# Editing a minibinder against a Brevundimonas DUF6265 protein

The target was a DUF6265 family protein from an unclassified Brevundimonas, possibly a single domain of it.

Target sequence: MATLSLLAATPSAEAPDLSWMAGYWLDCTGGREASETWSDPRQGLMAGHTVTTRNGRSRFEFAHIRPQTDGVVAYVAQPSGAPPTVFRLLRHDAQAIVFSNPENDFPHRIIYQRRGDQLVARIEGADDDENRSMEWTFNKAELNSRCPR

The binder was a 67-residue miniprotein.

Starting sequence: VEEPTEEDFDELWDILEKIDEAQAKSKKKKVLVFLKGSPDIKDKEEIKEIIEFLKEELKKIEEENKQ

Folding the sequences together gives this model.
Amino acid sequence: MATLSLLAATPSAEAPDLSWMAGYWLDCTGGREASETWSDPRQGLMAGHTVTTRNGRSRFEFAHIRPQTDGVVAYVAQPSGAPPTVFRLLRHDAQAIVFSNPENDFPHRIIYQRRGDQLVARIEGADDDENRSMEWTFNKAELNSRCPR
Amino acid sequence: VEEPTEEDFDELWDILEKIDEAQAKSKKKKVLVFLKGSPDIKDKEEIKEIIEFLKEELKKIEEENKQ
């Protein structure tokens, strides 16, 4: 009789629906071309990448979002292909989500929000010190489209 | 309001490349999850503040890698 195991039986049916993040997102401001791409959710998995270029220089980031073994959805970041860092779901709404890792140096939080045809990405540092944050606004675009010349 | 120069953006990208190299060597799970592209940088003051912050972060990563 294993009634104590009920504490771990929370079903994954509470996973957020992140289909609003799926697609190709493009930012052409500041003399740069930056795209962020997210696959549609399949069994809670979304795979993503960011490519940024400016004046012959380039950077990239891989990431994925999926339920972890304890059922909590996480954003798994690999900036420039670095070893993965896990940010666990903190809260979400219909078109906004916050992931957190307060043991990471910077950022502590990764935030996505959709505003119509814009995807806003934001990162934040620690709450109770100086709140440092950075934000990007991308526009929905056709897959692999480029910034105008 | 003074606009950022190409030298300012070159300095920013130089620091970002150094951070990328330093993080690739790190065995710890502390990662600077960084810009998918710079935000709308309003002026020279803002890009300089970002550059100085990233220099401090780079120093931390380099110190950790020596340990």

The site spanned the target's strands and nearby loops, with an arginine-rich stretch (R54, R57, R59) and aromatic residues including F106, W136 and F138. The binder met it with two helices and the loop between them.

Every structure and outcome here was predicted by computer, and none was measured. Each round edited the parent sequence, the best design up to that point. Edited positions belong to the binder, and their contact partners to the target.

## Round 1: V33I, F34H, L35P

In the binder's loop, V33 lay against target A77, F87 and P107, F34 against M134, and L35 against M134 and W136. Predicted binding was essentially unchanged, and the parent stayed. I33 and H34 only grazed the target, while P35 met E61. The contacts do not explain why shedding hydrophobic packing cost so little.

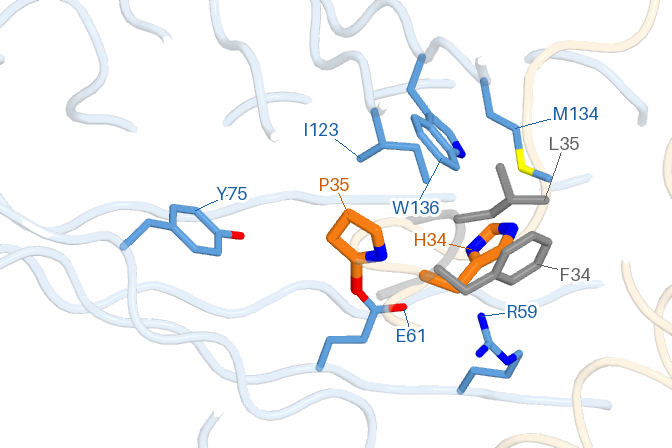
F34H and L35P near target E61, M134 and W136, with old side chains gray, new ones orange and target residues blue. Dashes in these pictures mark polar contacts in a single prediction; the text goes by what most predictions agree on, which may be fewer bonds.

## Round 2: F9Y, K36E, F53R

F9 in helix 1 touched target R54, loop residue K36 paired with E61, and F53 in helix 2 covered F106, R132 and M134. The edits loosened the predicted hold and were dropped. Y9 kept its contact, but binder E36 lost the salt bridge and R53 left F106 and M134. An acid near E61 and a base beside R132 may both have been unfavorable.

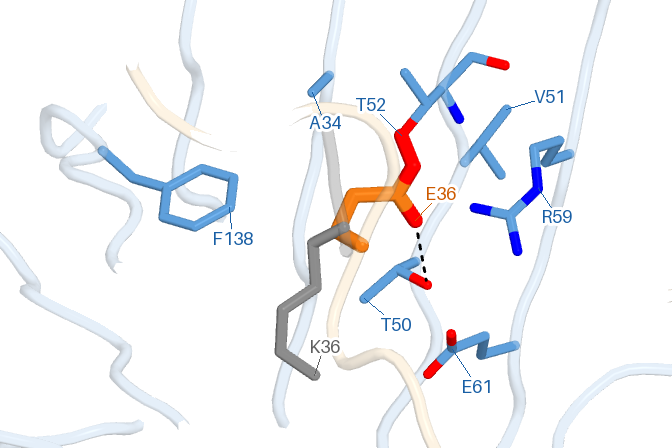
K36E near target T50, E61 and F138.

## Round 3: K29P, K36P, S38I

Loop residue K29 skimmed target N104, K36 reached E61 and W136, and the S38 backbone bonded to R32. The variant was expected to bind about as well as the parent, which was retained. P36 touched W136 and F138, while P29 and I38 kept the earlier contacts. The lysine's salt bridge appeared dispensable here.

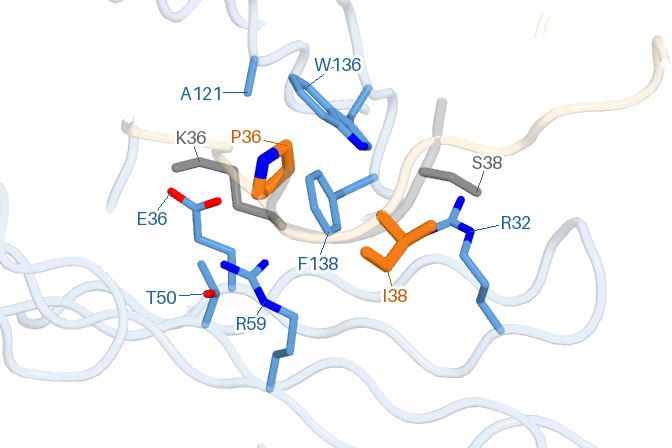
K36P and S38I near target R32, W136 and F138.

## Round 4: L35P, K36P, S38I

L35 rested on target M134 and W136, K36 paired with E61, and S38 bonded to R32. The prediction was a gain in binding, and this became the parent sequence. P35 met I123 and W136, P36 settled among T50, T52 and R59 to E61, and I38 leaned on R32. Each edit had appeared in a neutral round, suggesting that the combination mattered, perhaps because adjacent prolines stiffened the loop in a fitting shape.

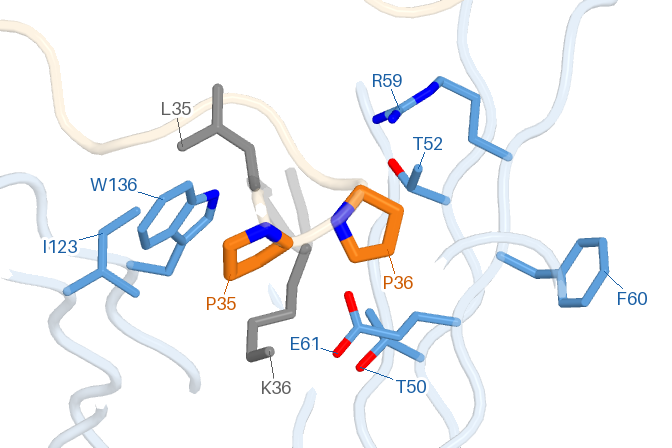
K36P and L35P near target T50, R59, E61 and W136.

## Round 5: F9W, L16M, F34L, I38S

F9 and I38 touched target R32, L16 touched R59, and F34 covered I123, M134 and W136. Modelled binding came out weaker, so the parent stood. W9 only brushed R54, L34 lost M134, and M16 and S38 kept their partners. Binder V31 and L32 also let go of N104 and F106, so the cost may have been spread along the loop.

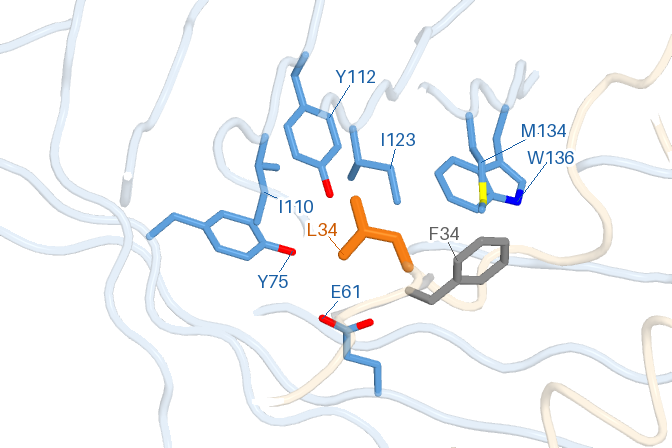
F34L near target I123, M134 and W136.

## Round 6: L16F, K29A, D40K

L16 lay on target R59, and K29 grazed T85. Loop residue D40 touched E135 and W136 and hydrogen-bonded to T137, despite the nearby acids D27 and E135. The edits seemed to hurt predicted binding and were discarded. F16 kept R59, A29 lost contact, and K40 retained only a backbone bond to E135. The T137 bonds may have mattered more than complementary charge.

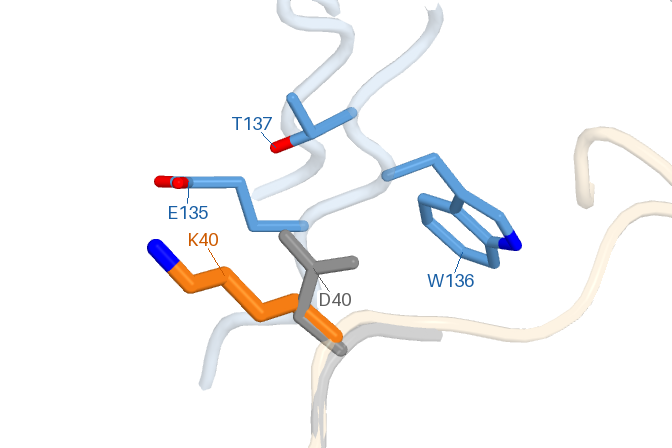
D40K beside target E135, W136 and T137.

## Round 7: L16F, Q23N, A24K, F34H

L16 touched target R59, Q23 and A24 in helix 1 had no lasting partners, and F34 covered I123, M134 and W136. Predicted binding increased, and all these edits were carried forward. F16 stayed on R59, while N23 and K24 skimmed the loop around A82. H34 lay against E61 and hydrogen-bonded to Y75. That polar pairing may have helped, although F34H had brought no gain in the mix of round 1.

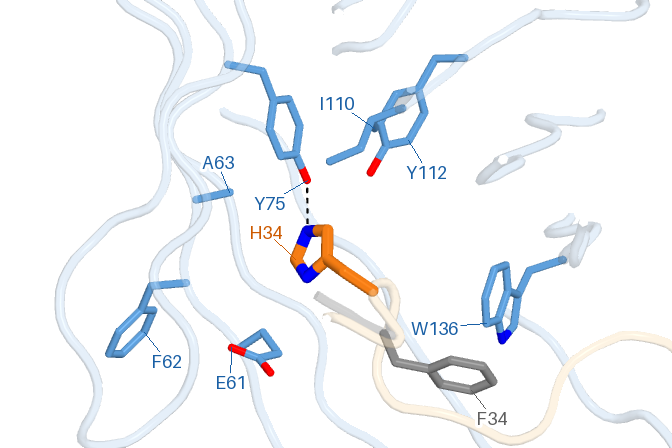
F34H near target E61, Y75 and W136.

## Round 8: F16L, P35L, P36K

F16 touched target R59, P35 sat on A121, W136 and F138, and P36 nestled by T50, T52 and R59. These reversions left the predicted hold far looser and were dropped. The pose shifted, L16 kept R59, L35 met M134 and W136, and K36 formed salt bridges with target E36 and E61. The added ion pairs probably could not replace the shape set by the prolines.

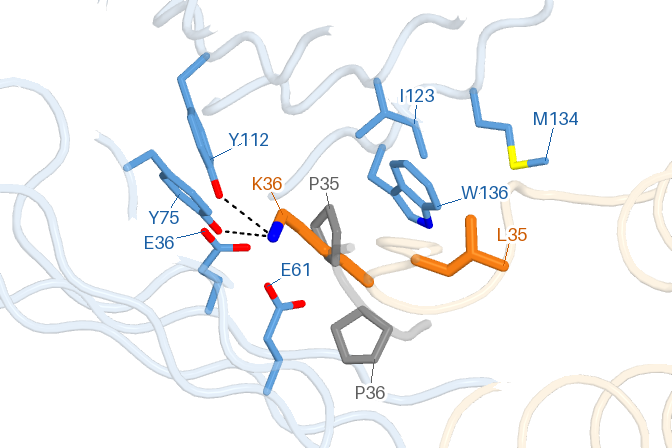
P36K and P35L near target E36, E61, M134 and W136.

## Round 9: F16Y, E17F, V31I, D40Q

F16 touched target R59, E17 in helix 1 paired with R57, V31 brushed F106, and D40 bonded to E135 and T137. The variant was expected to bind far less avidly, and the parent remained. Y16 and I31 changed little, but F17 traded a salt bridge for packing. Q40 bonded to D27 and T137 while losing E135 and W136. Either loss could have contributed.

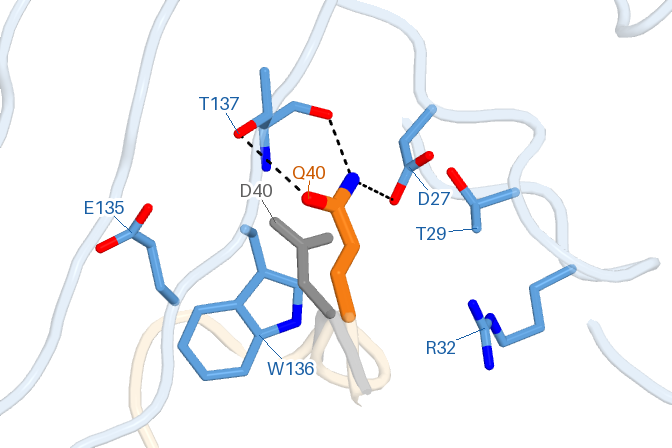
D40Q near target D27, E135 and T137.

## Round 10: D10Q, N23M, I38K

D10 in helix 1 paired with target R54, N23 skimmed A82, and the I38 backbone bonded to R32 and W136. The computed result was a loss in binding, so nothing was kept. In a shifted pose, Q10 made only a hydrogen bond to R54, M23 stayed peripheral, and K38 moved toward D27 and T29. Losing the ion pair and the W136 bond plausibly unsettled the fit.

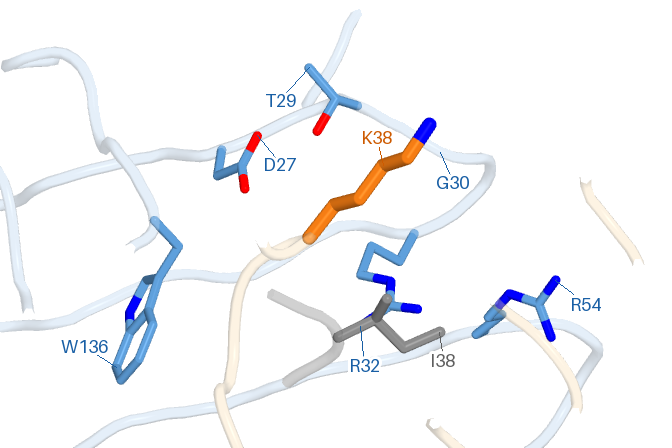
I38K near target D27, T29, R32 and W136.

## Round 11: K24A, I38S, D40K

K24 brushed target S80 to A82, I38 bonded to R32 and W136, and D40 held E135 to T137. Modelled binding came out far weaker, and the parent was kept. A24 remained marginal, S38 held R32 but lost W136, and K40 scarcely reached E135. This end of the loop had apparently lost its anchoring to the strand.

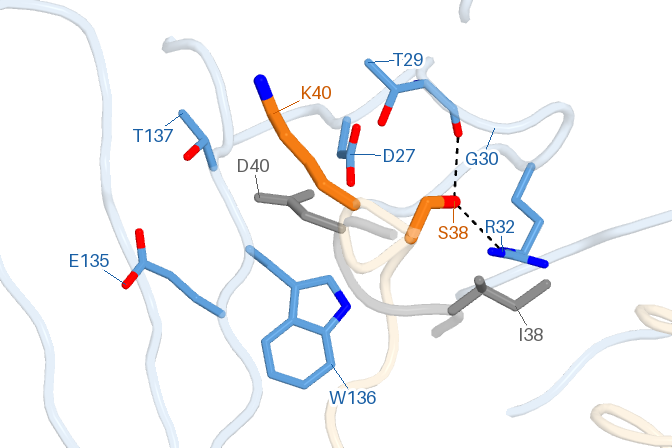
D40K and I38S near target R32, E135, W136 and T137.

## Round 12: K29F, L32H, D40S

K29 touched target D105, loop residue L32 lay among P79, T85, F87 and P107, and D40 bonded to T137. The edits seemed to hurt predicted binding badly and were discarded. F29 moved to N104, H32 left F87 and bonded to E61, and S40 kept only the E135 backbone bond. Histidine may have suited the largely nonpolar patch poorly, though the lost T137 bonds could also account for the result.

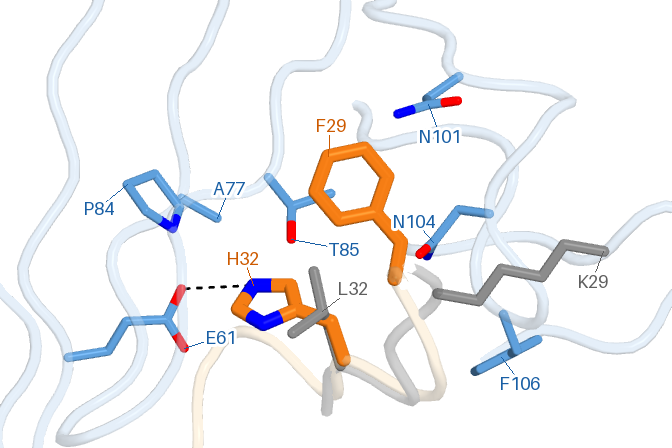
L32H and K29F near target E61, T85, N104 and F106.

## Round 13: F9L, D10N, D20M

Along helix 1, F9 touched target R54, and D10 and D20 formed salt bridges with R54 and R59. Predicted binding decreased, leaving the parent in place. L9, N10 and M20 still reached those arginines, but without ion pairs. Charge pairing probably outweighed any relief from moving an acid away from E61.

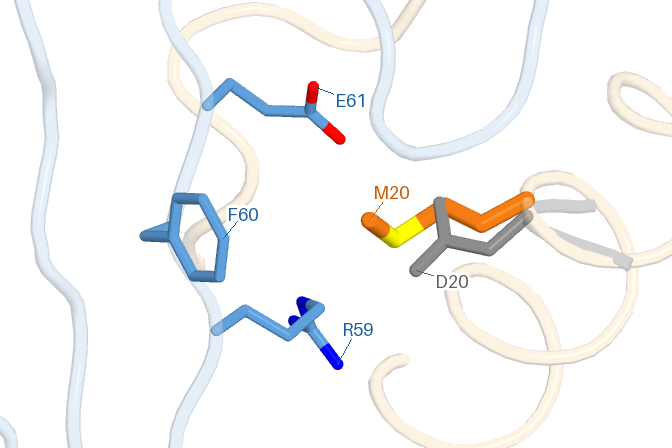
D20M beside target R59, F60 and E61.

## Round 14: L32R, G37D, E56Q, E57I

L32 lay by target P79 and F87, and the backbone of loop residue G37 bonded to W136. In helix 2, E56 had no stable partner and E57 sat near the like-charged D105. The predicted hold became far looser, and the edits were dropped. The pose moved, with binder R32 pairing with D105, D37 pairing with target R32, I57 touching F106 and Q56 still free. Vacating the leucine's patch or crowding the glycine's position may have outweighed these additions.

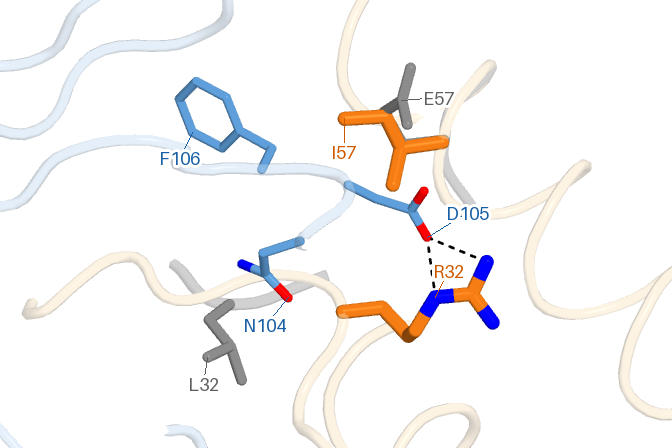
L32R and E57I near target N104, D105 and F106, with the old binder overlaid on the new pose.

## Round 15: E6D, F9S, F16L, F53A

E6 in helix 1 paired with target R54, F9 and F16 leaned on R54 and R59, and F53 covered F106, R132 and M134. The variant was expected to bind far less avidly, so the parent stood. D6 and L16 kept their partners, S9 nearly lost R54, and A53 retained only R132. Removing aromatic bulk from both helices likely thinned the packing.

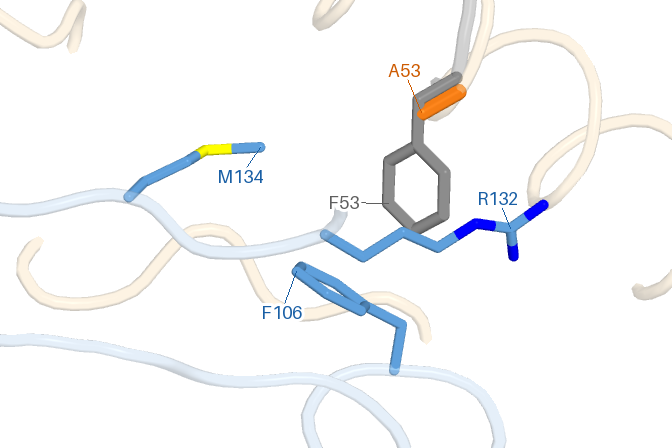
F53A near target F106, R132 and M134.

## Round 16: S26A, V33I, E46D

Loop residue S26 grazed target P83, V33 touched W136, and E46 in helix 2 had no lasting contact. The prediction was a gain in binding, and the variant became the parent sequence. I33 stayed on W136, A26 and D46 had no stable partners, and binder E49 gained a salt bridge to R132. That bridge or the larger side chain at 33 may have helped, but the contacts single out no edit.

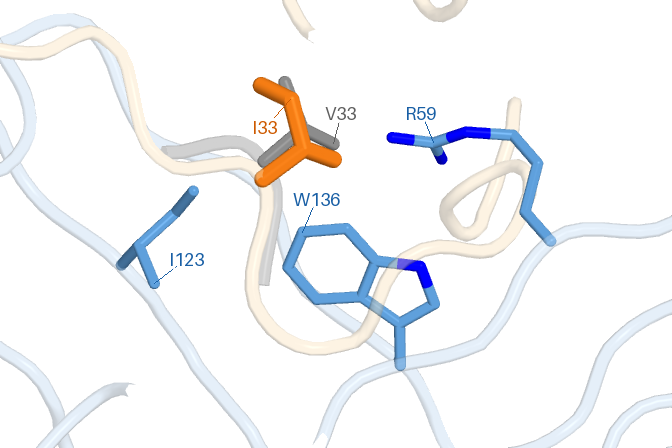
V33I near target R59, I123 and W136.

## What the target wants from a binder

The best design came from round 16 and combined the edits of rounds 4, 7 and 16. It was predicted to bind far better than the start, with a confidently modelled interface.

Final sequence: VEEPTEEDFDELWDIFEKIDEANKKAKKKKVLIHPPGIPDIKDKEDIKEIIEFLKEELKKIEEENKQ

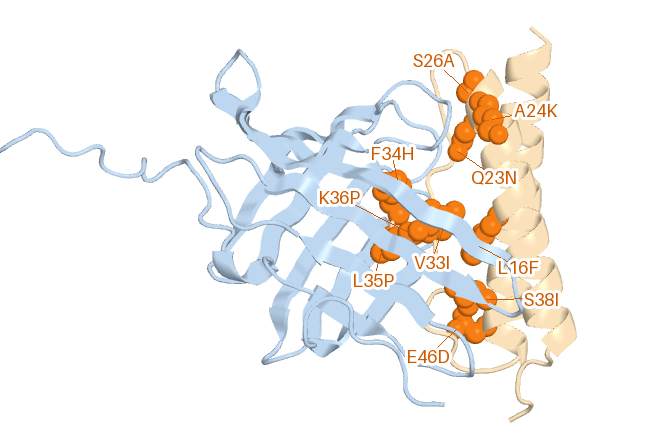
The final complex, with the target pale blue, the binder pale orange and side chains that differ from the start as orange spheres.

Edits always came in groups, so individual preferences are inferences. On helix 1, the predictions favor acids at 6, 10, 14, 17 and 20 facing target R54, R57 and R59, with aromatic F9, W13 and F16 along the same stretch. On helix 2, they favor F53 over target F106 and M134, and E49 beside R132.

In the binder's loop, they favor hydrophobic L32 by target F87 and I33 by W136, polar H34 by Y75, and the rigid P35 and P36 pair. G37, I38 and D40 then secure the loop along target E135 to T137.

The predictions argue against neutralizing the helix 1 acids, shrinking the aromatics, putting polar residues at 32 or undoing the prolines. Every variant that replaced D40 also fared worse, despite its acidic neighbors on the target. New salt bridges did not rescue variants that disturbed the loop's fit.